The surface that this binder covered lay across the strands of a cold-shock domain (CSD) protein from Gammaproteobacteria. It was a patch of exposed aromatic rings, bordered by loops carrying lysines and an aspartate. All structures and outcomes described here were computed, not measured in a laboratory.

The target sequence: MASGKVKWFNNAKGFGFLIADGKEMGDIFAHYSQIVGEGYKSLKANDRVLFDIIEGPKGPHACSIRSEANATQATGAQAHTQQDTVKA

The starting 94-residue minibinder: DDEDIDDENLTINEFLRFLHRFDNRIEEIAANRESASEEEWRRLRRMFRRAERYFSKLRRKYENSDIEYARRFFFIARGIFLLIRREYLSLMRQ

In silico complex, binder last:
Amino acid sequence: MASGKVKWFNNAKGFGFLIADGKEMGDIFAHYSQIVGEGYKSLKANDRVLFDIIEGPKGPHACSIRSEANATQATGAQAHTQQDTVKA
Amino acid sequence: DDEDIDDENLTINEFLRFLHRFDNRIEEIAANRESASEEEWRRLRRMFRRAERYFSKLRRKYENSDIEYARRFFFIARGIFLLIRREYLSLMRQ
């Protein structure tokens, strides 16, 4: 579990990059399919977010991306409605 | 922009960073279509050829990878590339 901020996010194309707090690992890829929560999945520059990092030879990317302000509420109350983040 | 990414440094994340720069250039030219110079249009076409070349190299490496995570990540990047490619081609038809 990492915290950080959105460097930029292209909402029309559904991708962007995050910067992790206190970690020297460069930009971390973020795809809209990894944003947890209800409704339209979007981020904007400088939003505070929580996420898990997958490191690999392809570069780091984020999963389970959520707002830092709402993280505790989202994990406690809504597990039954957002399994697999299947909003596809 | 002008700096080519060689095979050793070409990762899916580097490709995605390049695609962001390309998408920004597409949006800039689309917003200033009437005033964009011929040099700006040539640079945009060069970026498109680079995007296709990078995609082709990554496709060969990852499209049929036995590592499911790597294959999935490639197909995400492919989806993004195809969206941007569609917008580029639409811009060029105008």

Binder helices 1 and 3 lay over target W8, F15, F17 and F29, with target K13 at one end of the site and K58 at the other. Each mutant was made from, and compared with, the best design so far, called the parent.

The first mutant, A70->D + F73->I, was a predicted improvement. On binder helix 3, A70 had simply rested against target K58, whereas the aspartate formed a salt bridge with it. I73 kept the phenylalanine's contacts with target K58 and H61 but not F29, and binder N13 gained a hydrogen bond to H61. Charge pairing plausibly helped, although neither substitution was tested alone. Both were carried forward.

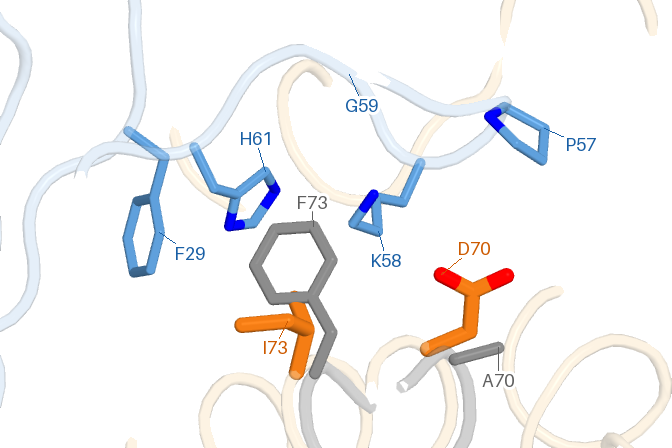
A70->D + F73->I beside target F29, K58 and H61, with old side chains gray, new ones orange and target residues blue. The close-ups each come from a single predicted structure, whose polar contacts are dashed; the text counts only contacts that most of the models share.

With N13->G + E87->Y, predicted affinity fell sharply. Binder N13, on helix 1, had hydrogen-bonded to target H61 and the backbone of K58 and P60, while E87, on helix 3, had paired with target K13. The mutant could not be placed reliably on the target, and the two effects could not be separated.

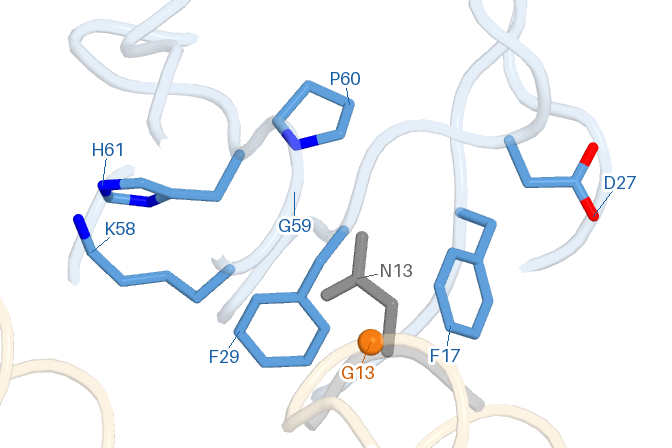
N13->G near target F17, K58, P60 and H61.

The H20->Y mutant was predicted to associate far less readily than the parent. On helix 1, the histidine had touched both target W8 and F15, but tyrosine touched only W8. The larger ring may have fitted poorly against this aromatic pair.

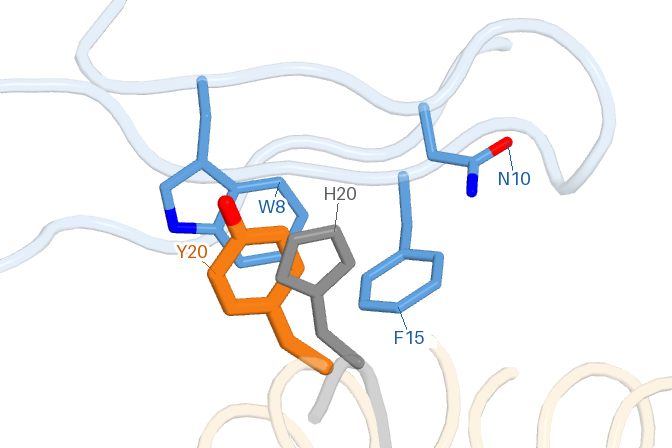
H20->Y near target W8, N10 and F15.

After R17->L, the complex was expected to form about as readily as before. This helix 1 arginine had lain against target F17 and formed a salt bridge with D27. Leucine gave up the bridge but touched both target W8 and F17, so nonpolar contact may have compensated. The parent was retained.

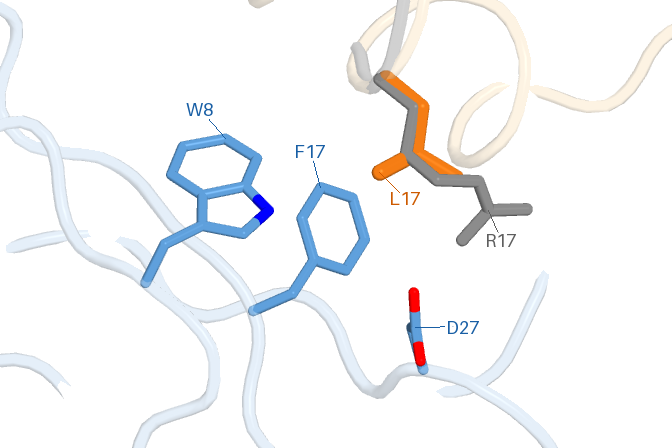
R17->L beside target W8, F17 and D27.

E87->W amounted to a large predicted setback. Tryptophan still lay against target K13, but the glutamate's salt bridge was gone. This suggested that the lysine was better served by an opposite charge than by a broad ring.

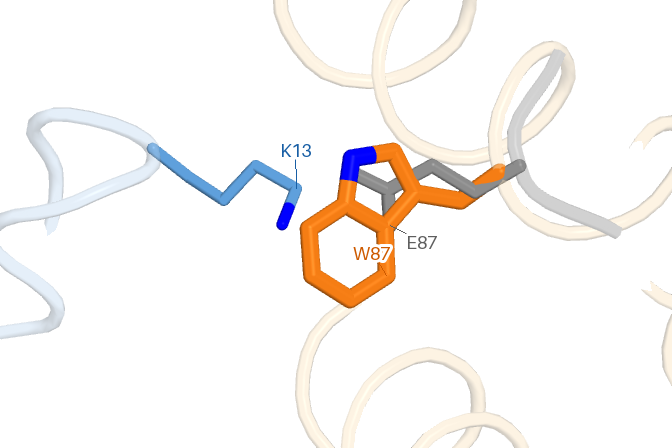
E87->W beside target K13.

With Y69->M, on helix 3, computed affinity stayed about level. Tyrosine had leaned on target I54 and K58, which methionine only grazed, so the ring's packing apparently contributed little. The substitution was not kept.

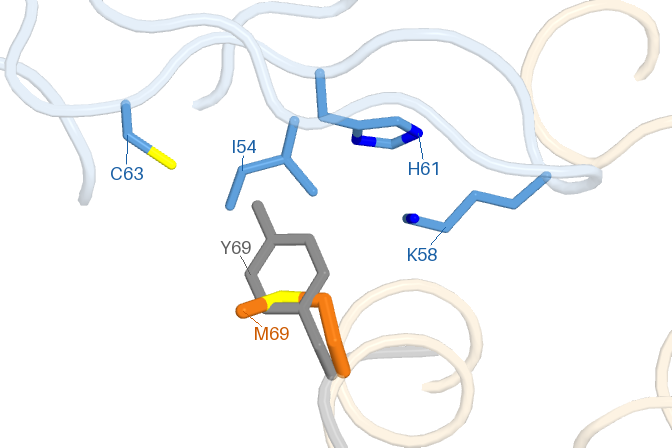
Y69->M near target I54, K58 and H61.

The I73->Q mutant was modelled as associating less readily than the parent. Glutamine kept the contacts with target K58 and H61 and added a hydrogen bond to H61. On helix 1, however, binder N13 lost contact with target F17, L16 with target F15, and R17 its bridge to target D27. A polar group here may have disturbed the seating of the neighboring helix.

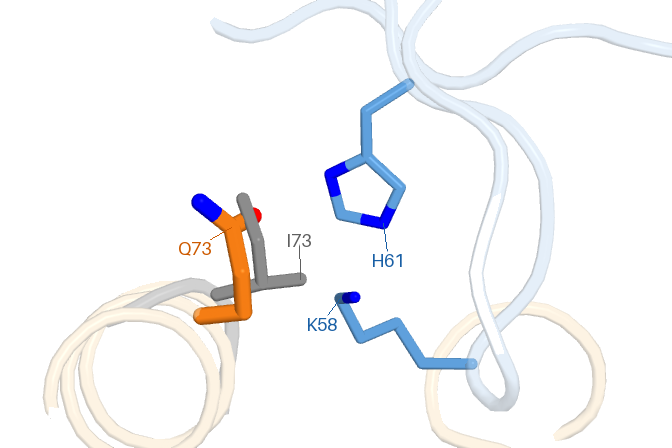
I73->Q beside target K58 and H61.

Once the binder carried N13->L, its complex was predicted to form far less readily. Leucine kept the contacts with target F17 and G59 and added F29, but the hydrogen bonds to K58, P60 and H61 disappeared. Extra nonpolar contact seemed a poor replacement for this polar attachment.

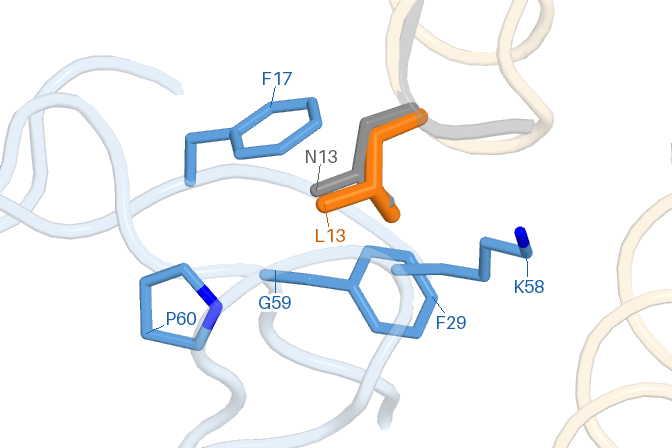
N13->L near target F17, F29 and G59, with the old binder laid onto the new pose.

I84->M, on helix 3, was a setback in the prediction. Isoleucine had touched target K13, and methionine reached F15 as well. Meanwhile binder H20 lost contact with target F15, and binder R17 lost its bridge to target D27. The longer side chain may have nudged helix 1, though the contacts did not establish a cause.

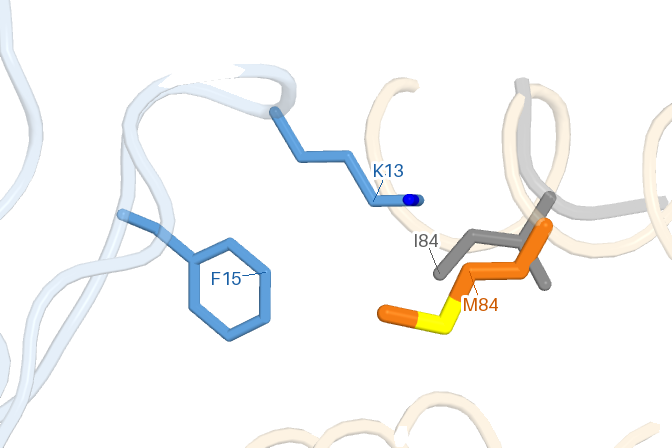
I84->M beside target K13 and F15.

With D23->Y + I73->S, expected affinity dropped steeply. Binder D23, on helix 1, had made a hydrogen bond to target N10 and a salt bridge to K13, while I73 had sat against target K58 and H61. No dependable arrangement of the complex emerged. Both ends of the interface had changed, and either could have been responsible.

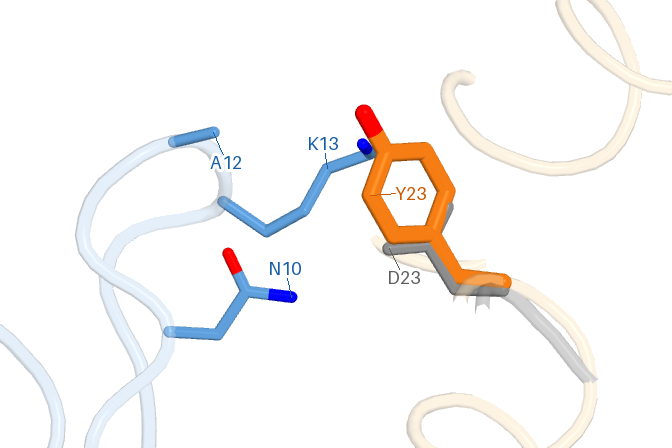
D23->Y near target N10 and K13, with the mutant laid onto the earlier design's pose.

The T11->S + R17->S mutant was computed to associate much less readily than the parent. Binder position 11, in a loop, only brushed the target with either residue. At position 17, serine lost the bridge to target D27 and scarcely reached F17, and binder N13 also lost its bond to target H61. The contacts pointed toward position 17 without isolating it.

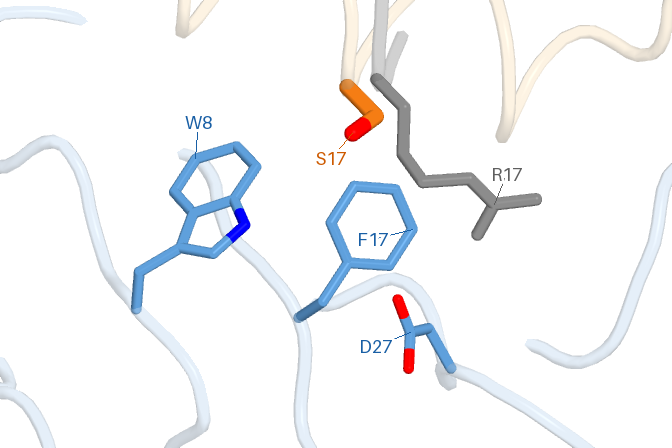
R17->S near target W8, F17 and D27.

After R17->D, the modelled complex formed far less readily. Aspartate lost the contact with target F17 and placed a negative charge near target D27, where arginine had offered a positive one. Attraction had probably turned into repulsion.

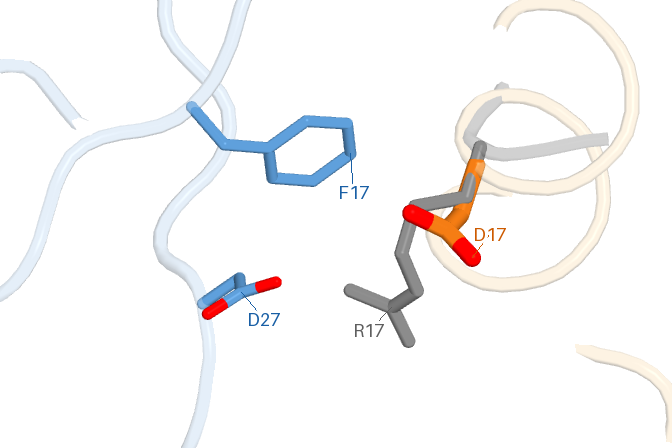
R17->D beside target F17 and D27.

Y69->T came out as a roughly neutral change in predicted binding. Threonine made no lasting contact where tyrosine had met target I54 and K58. Elsewhere, binder E27 gained a salt bridge to target K13, and binder I80 a contact with target F29. The ring again looked dispensable, and the parent stayed.

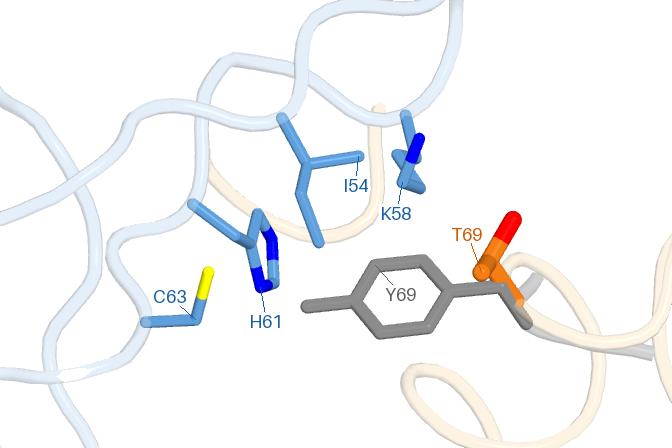
Y69->T near target I54, K58 and H61.

With R17->Q, predicted affinity increased. Glutamine stayed against target F17 and replaced the salt bridge to D27 with a hydrogen bond. Its medium length and neutral amide may have satisfied both partners with less flexibility than arginine. Binder T11 gained contact with target K58, while binder H20 lost target F15, so that contact alone was unlikely to explain the H20->Y result. This mutant became the parent.

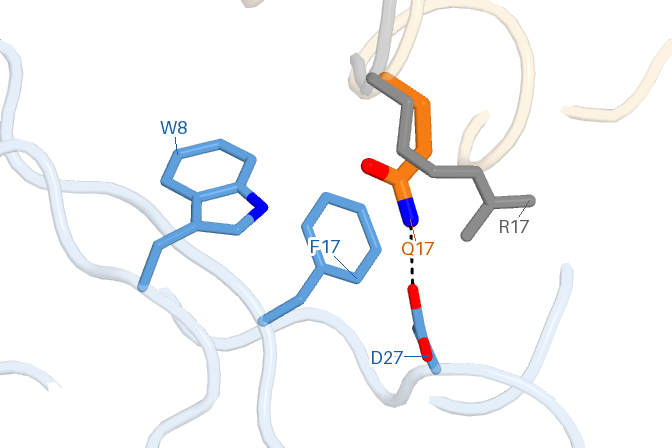
R17->Q beside target W8, F17 and D27.

The Q17->Y mutant was expected to associate far less readily than this new parent. Tyrosine lay against target W8 and F17 and hydrogen-bonded to K7, but gave up the bond to D27. Because leucine had been tolerated without a link to D27, the bulk and rigidity of the ring were plausible causes.

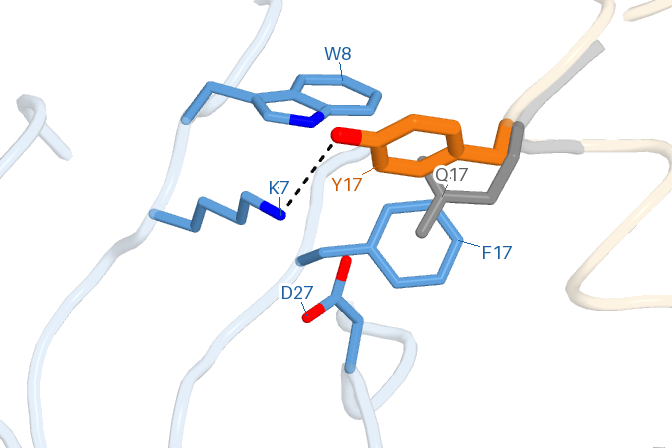
Q17->Y among target K7, W8, F17 and D27.

When the binder underwent N13->H, its complex was predicted to form much less readily. Histidine kept the hydrogen bond to the backbone of target P60 and added packing against F29 and P60, but lost the bonds to K58 and H61. Binder T11, I12 and Y69 also lost their packing against target K58, suggesting that the ring had eased that loop away.

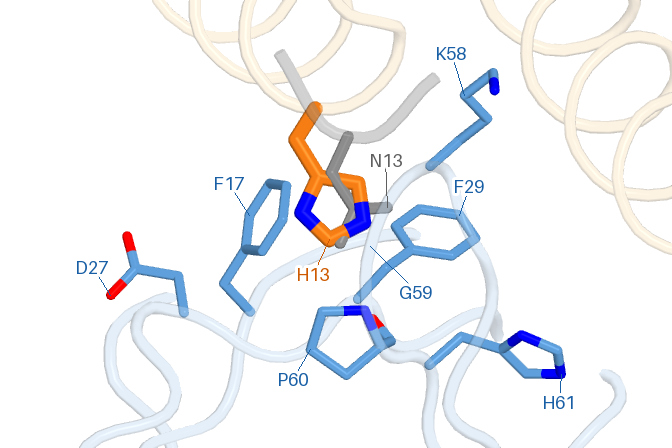
N13->H near target F29, K58, P60 and H61.

Y69->D brought an improvement in computed binding. In place of tyrosine's packing against target I54 and K58, aspartate made a salt bridge to K58 and a hydrogen bond to H61. Binder Y62 gained contact with target K58 and I73 with target F29, while binder N13 lost its bond to H61. Since methionine and threonine had changed little, the gain probably came from the carboxylate rather than from removing the ring. The substitution was carried forward.

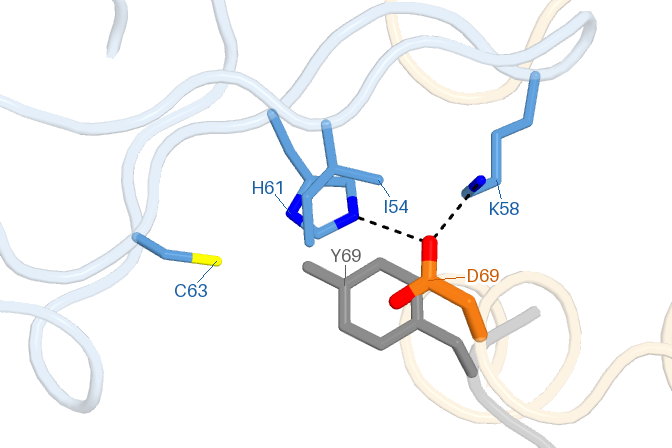
Y69->D beside target I54, K58 and H61.

With N13->Y, modelled affinity decreased greatly. Tyrosine spread over target F17, F29 and the loop from K58 to P60, yet lost both hydrogen bonds to that loop's backbone. Binder I12 lost its own backbone bond to target K58 too. As with leucine and histidine, added packing apparently could not make up for a loosened loop.

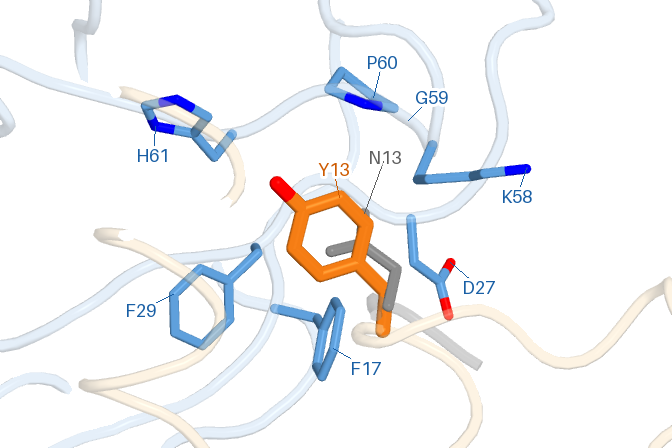
N13->Y near target F17, F29, K58 and P60.

The best design overall carried R17->Q + Y69->D + A70->D + F73->I. It was predicted to bind far better than the start, with a confidently modelled interface.

Its sequence: DDEDIDDENLTINEFLQFLHRFDNRIEEIAANRESASEEEWRRLRRMFRRAERYFSKLRRKYENSDIEDDRRIFFIARGIFLLIRREYLSLMRQ

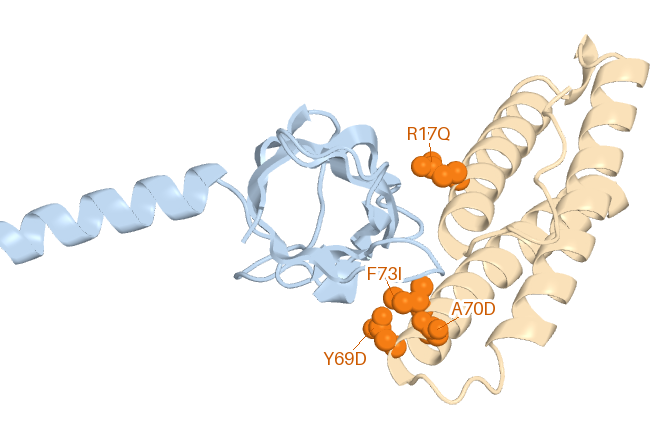
The whole final complex, with the target pale blue, the binder pale orange and the side chains that differ from the start as orange spheres.

Taken together, the predictions favored a nonpolar center with acidic groups at both ends. Binder L16, I73, I76 and I80 covered target F29 and its neighbors, although of these only position 73 was varied. Binder D69 and D70 paired with target K58, while binder D23 and E87 paired with target K13. Helix 1 did best with asparagine at 13, bonded to the backbone of the target loop, glutamine at 17, reaching target W8, F17 and D27, and histidine at 20, against target W8.

The predictions disfavored larger side chains at binder position 13, an acid or a tyrosine at 17, tyrosine at 20 and tryptophan in place of the acid at 87. They also preferred isoleucine to glutamine at 73 and to methionine at 84. On this surface, matching charges and preserving the backbone hydrogen bonds appeared to count for more than touching additional residues.